Q: The target is a zincin-like metallopeptidase toxin domain-containing protein from Pseudomonadota, possibly just one domain of it.

Target sequence: MARANGSGQLLLPENPTVLQVKHELSHYLDFKKMGFEAYRDMGRLGREASVLERLQANRSWSAYTDAERRFSIDYVNRLRGQ

Starting nanobody, numbered sequentially: QVQLVESGGGLVQPGGSLRLSCVASGFTSSSAIVNWFRQAPGKEREFVAGVLLLSGITYYADSVKGRFTVSRDDAKNTVYLQMNSLKPEDTGVYYCKRYDFVTDTELWGQGTQVTVSS

The predicted pose of the binder on its target:
């Protein structure tokens, strides 16, 4: 999974899907907009839930496959159940 | 016209409680984050607590965990910060900030003063 690091770089797999790119951009934007402390204190569930909510708010959400949407939702639900 | 208005600040003795409100108006979506920040004189603004408006997931700075609680009243478009067991180091101006995922924009309230002093 690619993420922005402290230097502002996006770390992506070699051949990312559009969803993978948008997912990692969402983490990056959250970090940049919320700042380090807020982003850290969101915890893993909060950070991944934030990404999902941003993806769902974007017009592109309906263009992903059913499998992609379900995977994204199920991932957050697994974190919530833990 | 969109706006955020904080209220509920005041002067309180150590160990006391206050409830801050962040009232949002003019927004058409709940796809947003609301975070509380505070700033003491001469210090940088620091994160306190926050909530994802759609799911209701809350999170807290370590310095306030167990003492502060974020909640929502969706009917009133209001986010609350319940502050219990207040300490002098909680003194500062408290701001709510809303980050809207649909418009990718941020908005800050004007702030409300909290003073914890004997």
């Amino acid at each position: 999974m690619a993420r922005a690091n402290g230097s502002g770089q996006l770390l992506l797999p070699e051949n990312p899907t559009v969803l993978q790119v948008k997912h990692e951009l969402s983490h990056y934007l959250d970090f940049k907009k919320m700042g380090f402390e807020a982003y850290r204190d969101m915890g893993r569930l909060g950070r991944e839930a934030s990404v999902l909510e941003r993806l769902q708010a974007n017009r592109s959400w309906s263009a992903y496959t059913d499998a992609e949407r379900r995977f994204s939702i199920d991932y957050v639900n697994r974190l919530r159940g833990q | 016209q969109v706006q955020l208005v904080e209220s509920g600040g005041g002067l309180v003795q150590p160990g006391g409680s206050l409830r801050l409100s962040c009232v949002a108006s003019g927004f058409t979506s709940s796809s947003a984050i609301v975070n509380w920040f505070r700033q003491a004189p001469g210090k940088e603004r620091e994160f306190v607590a926050g909530v994802l408006l759609l799911s209701g997931i809350t999170y807290y700075a370590d310095s306030v965990k167990g003492r502060f609680t974020v909640s929502r009243d969706d009917a009133k478009n209001t986010v609350y910060l319940q502050m219990n067991s207040l300490k002098p180091e909680d003194t500062g101006v408290y701001y709510c900030k809303r980050y809207d995922f649909v418009t990718d924009t941020e908005l800050w309230g004007q702030g409300t003063q909290v003073t914890v002093s004997s």

A: All structures and binding effects here are model predictions, not experimental findings.

Q: Do the binder swaps I33M, L52F and I57L improve recognition of the target?

A: No, predicted recognition worsens sharply, and no reliable pose emerges. In the starting design, our reference, I33 in CDR1 rests on target M34. In CDR2, L52 lies against target A49, S50 and E53, and I57 against target L45. A phenyl ring may crowd that helical surface, but the swaps cannot be judged separately.

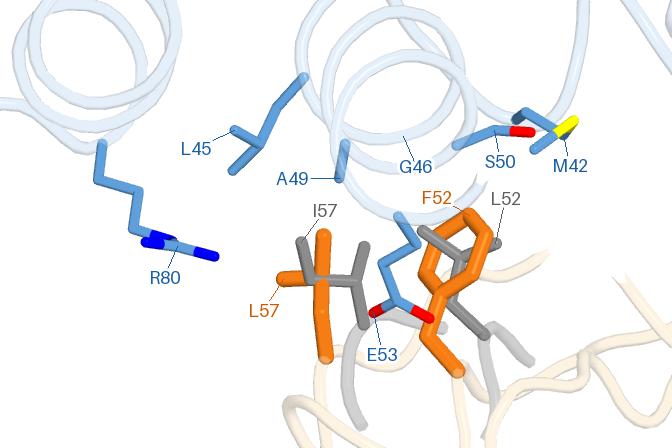
L52F and I57L near target L45, A49 and E53, with old side chains gray, new ones orange and target residues blue. Dashes in these pictures mark polar contacts in a single prediction; a bond that most other predictions lack is treated as absent in the text.

Q: I'm worried S31A, I57V and F101L might wreck binding. Should I be?

A: No, predicted binding hardly changes, so the reference stays. A31 in CDR1 only grazes the target, and V57 still reaches target L45. In CDR3, F101 spans target S50, E53 and R54, whereas leucine holds only R54, adding a backbone hydrogen bond. Binder E106 loses its salt bridge to target K33.

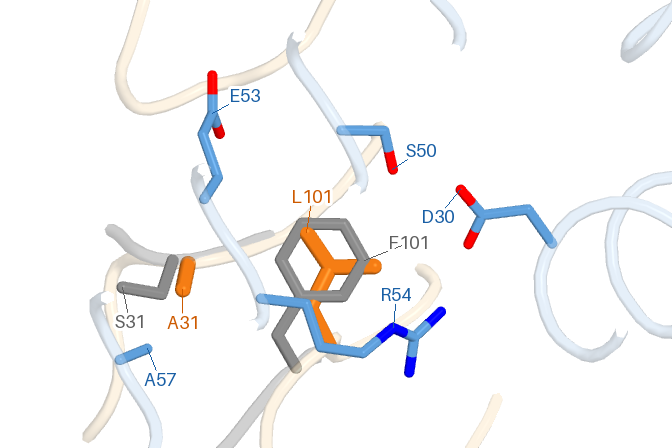
F101L and S31A with target S50, E53, R54 and A57.

Q: Suppose S31Q, I57F and F101L were introduced. What would happen to binding?

A: It would probably weaken. Q31 settles on target A57 and F57 covers target L45 and G46, while L101 again holds only target R54. The previous candidate tolerates F101L, which suggests trouble from the larger residues at binder 31 or 57.

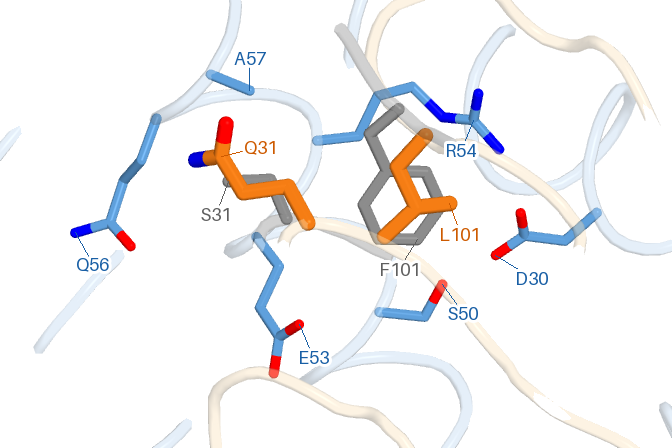
F101L and S31Q with target S50, R54 and A57.

Q: Do L52R, L54I and I57F improve recognition?

A: No, it is predicted to fall steeply, with no dependable pose. Binder L54 in CDR2 normally leans on target E53. Arginine at binder 52 puts a long, charged chain where leucine fits against small residues, a plausible but unisolated cause.

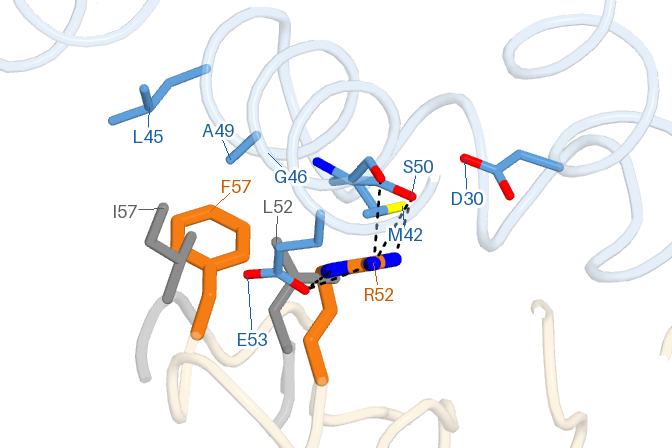
L52R and I57F with target L45, A49, S50 and E53.

Q: Should I worry about L54F, Y59P and F101M?

A: Yes, predicted binding is far worse, and the model finds no convincing pose. Y59 in CDR2 ordinarily covers target M34, D41 and M42. Proline removes that ring and may distort the binder's strand.

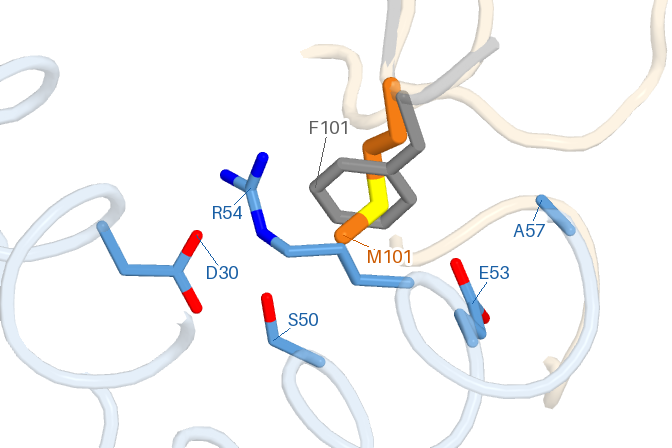
F101M with target S50, E53 and R54.

Q: What would happen with I57V, Y99L and D104N?

A: Binding would likely improve, and this candidate becomes the reference. In CDR3, L99 keeps tyrosine's packing on target K33 but gives up target R54. N104 trades a salt bridge with target R54 for a hydrogen bond, and adds a backbone bond to target K33. V57 only brushes the target.

Binder F101 also gains a backbone bond to target N58, and V102 meets target A57, though E106 loses its salt bridge. The loop may sit better overall, but no single swap earns the credit.

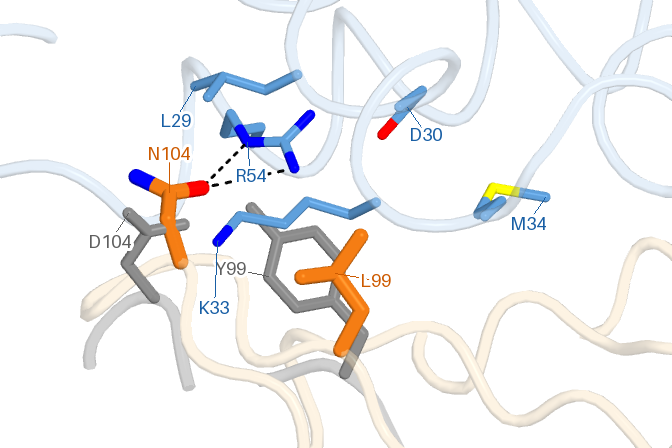
Y99L and D104N with target K33, M34 and R54.

Q: Do L54R, L99Q and F101H improve recognition?

A: No, predicted recognition is about level, and the reference stands. The new arginine lies on target E53 and Q56, and Q99 still packs on target K33. H101 hydrogen-bonds to target S50 but lacks phenylalanine's contacts with target E53 and N58. Gains and losses may cancel.

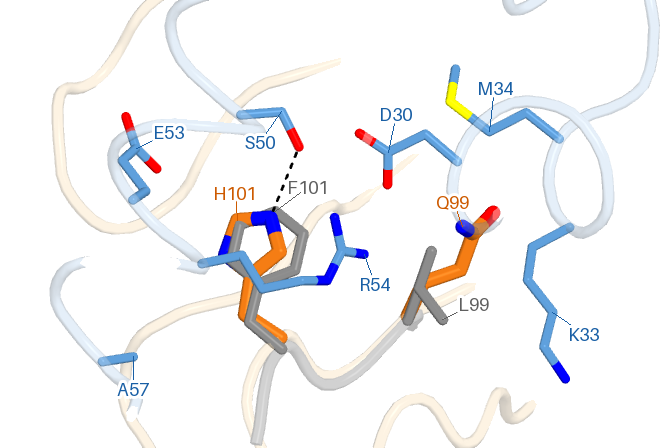
F101H and L99Q with target K33, S50 and R54.

Q: I'm worried about L52A, Y59R and F101Y. Should I be?

A: Yes, binding is expected to be much worse, with no trustworthy pose. Alanine shortens the side chain facing target A49 and S50, and arginine replaces the ring lying on target methionines. Either could cost hydrophobic packing, and the added hydroxyl's effect at 101 is unknown.

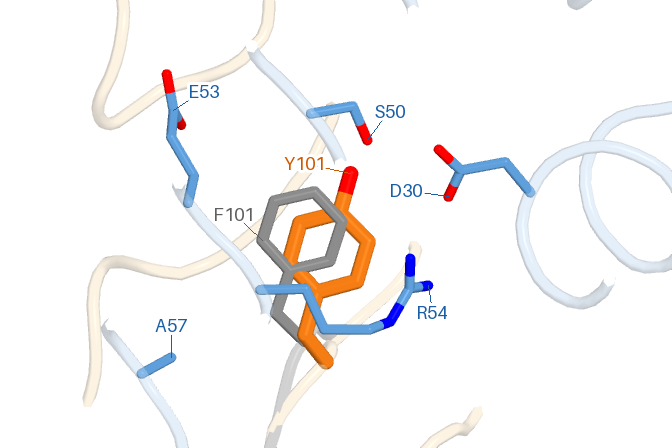
F101Y, laid onto the reference pose, with target S50, E53 and R54.

Q: Suppose we introduce L52N, V57I and L99Y?

A: Binding would probably weaken greatly, and no pose is credible. I57 and Y99 merely restore starting residues, so suspicion falls on L52N, a polar amide replacing leucine against the target helix.

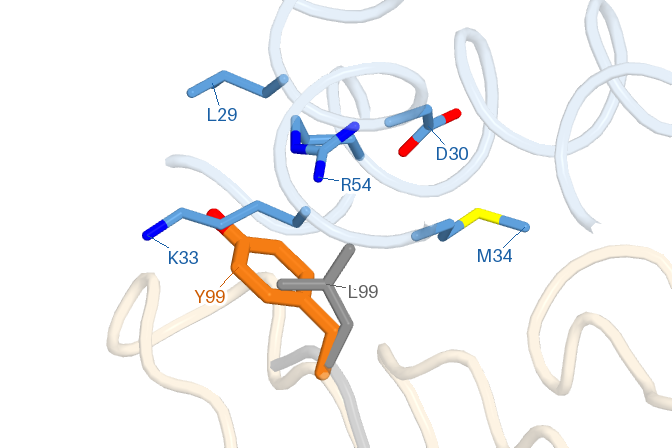
L99Y, laid onto the reference pose, with target K33, M34 and R54.

Q: Do S55N, K97R and E106S improve recognition?

A: No, the prediction is far worse, without a settled pose. In the reference, S55 in CDR2 hydrogen-bonds to target E53, K97 in CDR3 bonds to the backbone of target K33, and E106 packs on that lysine. Changing side-chain reach could upset these contacts.

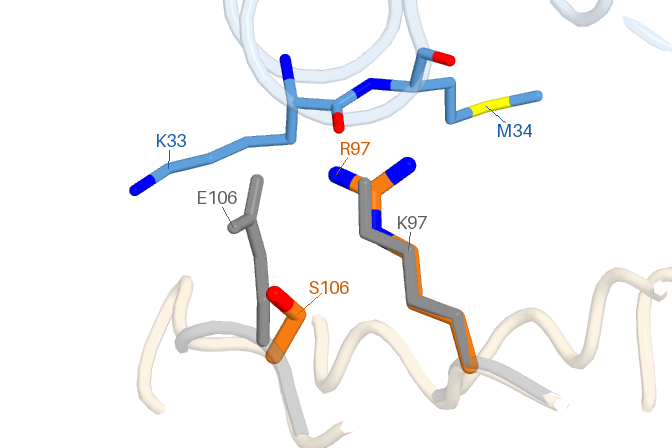
K97R and E106S, laid onto the reference pose, with target K33 and M34.

Q: Might L54M, S55T and N104R wreck binding?

A: Yes, predicted binding drops a long way, though a pose remains. M54 packs on target E53 and adds a backbone bond, but T55 loses serine's bonds there. R104 abandons target K33 and R54, perhaps repelled by their positive charges. Binder F101 also lets go of target S50 and N58.

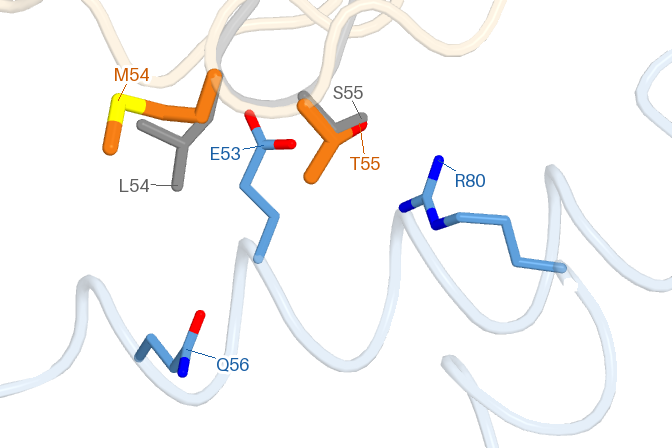
L54M and S55T with target E53, Q56 and R80.

Q: What would S31G, V102L and E106P do?

A: Probably very little, so the reference is kept. G31 loses a faint touch on target A57, and P106 scarcely reaches target K33. L102 extends valine's packing from target A57 to N58, possibly offsetting the backbone bonds that binder F101 and N104 lose.

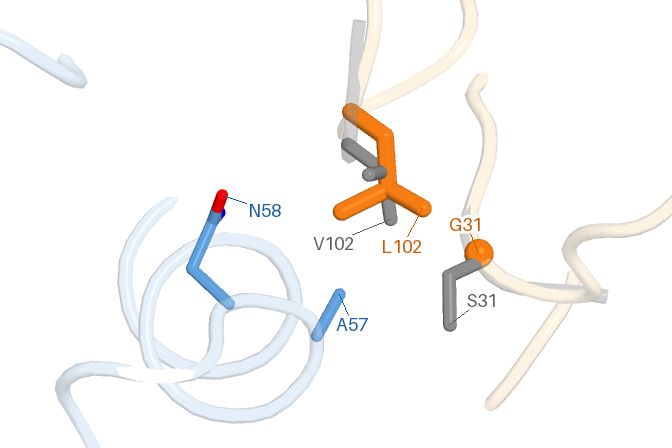
V102L and S31G with target A57 and N58.

Q: Do S31Y, N35I and E106T improve recognition?

A: No, predicted recognition worsens. Y31 packs on target Q56 and A57, I35 in CDR1 turns a light touch on target M34 and A38 into packing, and T106 stays on target K33. However, binder Y59 leaves target M34 and D41, and F101 leaves target S50. New bulk may displace existing contacts.

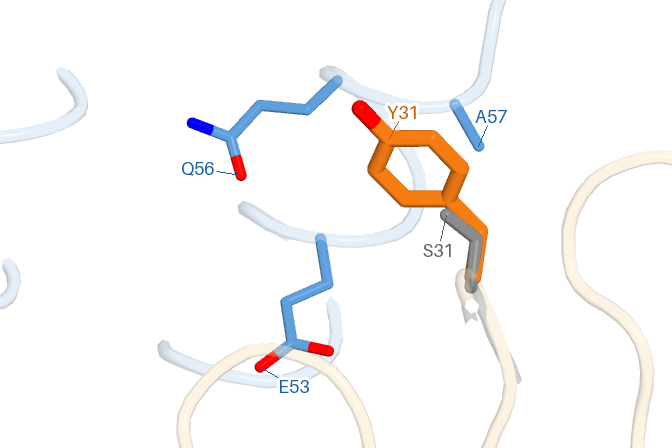
S31Y with target E53, Q56 and A57.

Q: Should I be worried about I33F, L99H and N104D?

A: Yes, binding is predicted to worsen. F33 and H99 keep their respective partners, target M34 and K33. D104 regains the salt bridge to target R54 but loses the backbone bond to target K33. Binder Y59 and F101 shed contacts, and binder D62 approaches target D41, a possible repulsion.

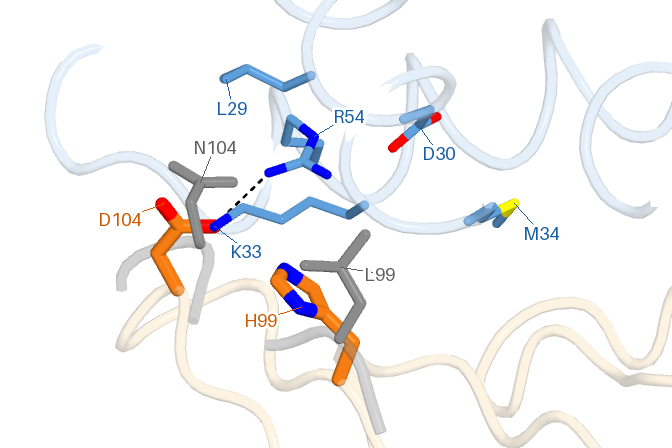
L99H and N104D with target K33, M34 and R54.

Q: Suppose L52G, L53P and E106S were introduced?

A: Binding would probably be far weaker, with no clear pose. Glycine removes the side chain lying on target A49, S50 and E53. Binder L53 hardly meets the target, but proline there could reshape CDR2.

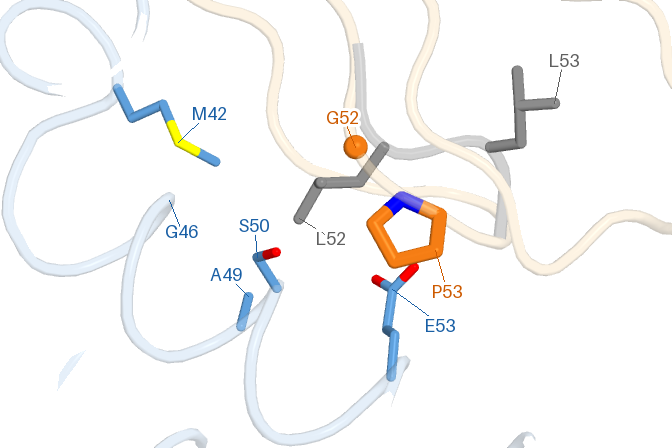
L52G and L53P, laid onto the reference pose, with target A49, S50 and E53.

Q: Do I33A, L54K and S55L improve recognition?

A: Yes, predicted recognition improves, making this the reference. L55 gives up serine's side-chain bond but packs on target A49, L52 and E53, with backbone bonds to target E53 and R80. K54 keeps the packing on target E53 and adds a backbone bond.

A33 largely withdraws from target M34, while binder S31 and A32 gain hydrogen bonds to target E53. Binder Y59 loses target M34 and D41 here too, so that loss need not be decisive. Fuller coverage around target E53 may explain the joint gain.

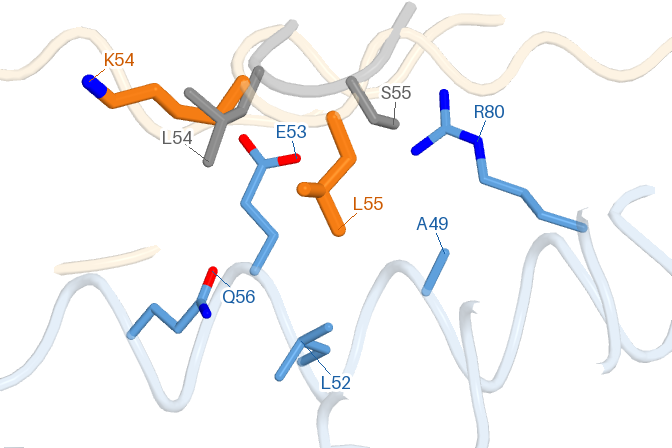
S55L and L54K with target A49, L52, E53 and R80.

Q: Could L53F, K54S and N104D wreck binding?

A: They are predicted to weaken it. F53, like leucine, only skims target E53. S54 adds a hydrogen bond to that glutamate while binder S31 loses one, and D104 turns a hydrogen bond with target R54 into a salt bridge. These contacts do not readily explain the decline.

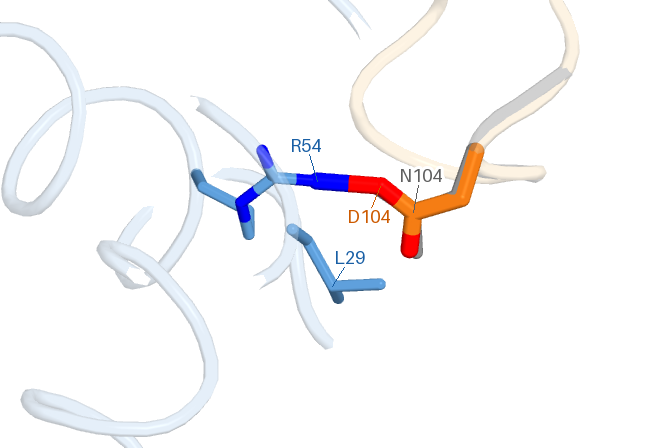
N104D with target L29 and R54.

Q: Which design comes out best?

A: The one carrying I33A, L54K, S55L, I57V, Y99L and D104N. It is predicted to bind far better than the start, with a confidently modelled interface.

Final sequence: QVQLVESGGGLVQPGGSLRLSCVASGFTSSSAAVNWFRQAPGKEREFVAGVLLKLGVTYYADSVKGRFTVSRDDAKNTVYLQMNSLKPEDTGVYYCKRLDFVTNTELWGQGTQVTVSS

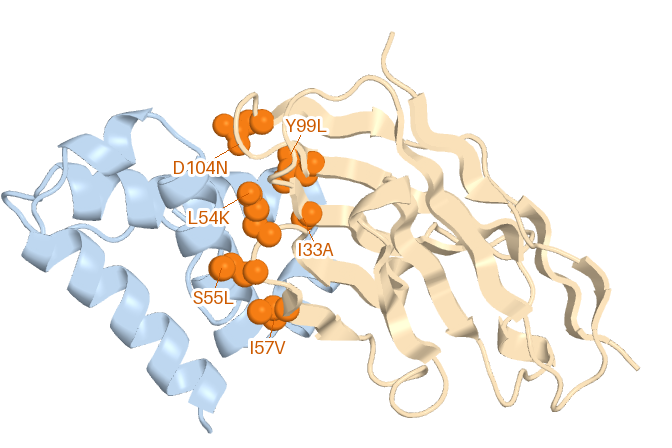
The final complex, target pale blue and binder pale orange, with side chains that differ from the start as orange spheres.

Q: What does this target want from a binder?

A: The predictions favor hydrophobic packing along its helices, supported by hydrogen bonds. Binder L52, L55 and V57 cover the stretch from target L45 to E53, and binder residues 31, 32, 54 and 55 bond to E53, mostly through backbone. Aromatic Y59 rests on target M42, and framework F47 on target E37, A38 and D41.

In CDR3, the predictions favor K97 bonding to the backbone of target K33, leucine at 99 on target K33 and M34, and phenylalanine at 101 across target M34, E53 and R54. Neutral N104 links target K33 and R54, and salt bridges appear dispensable.

Above all, avoid replacing binder L52 or Y59, since every candidate doing so loses its pose. Bulk at binder 31, phenylalanine at 57, and arginine or a return to aspartate at 104 also accompany poorer predictions. Each warning is an inference, because every swap comes with others.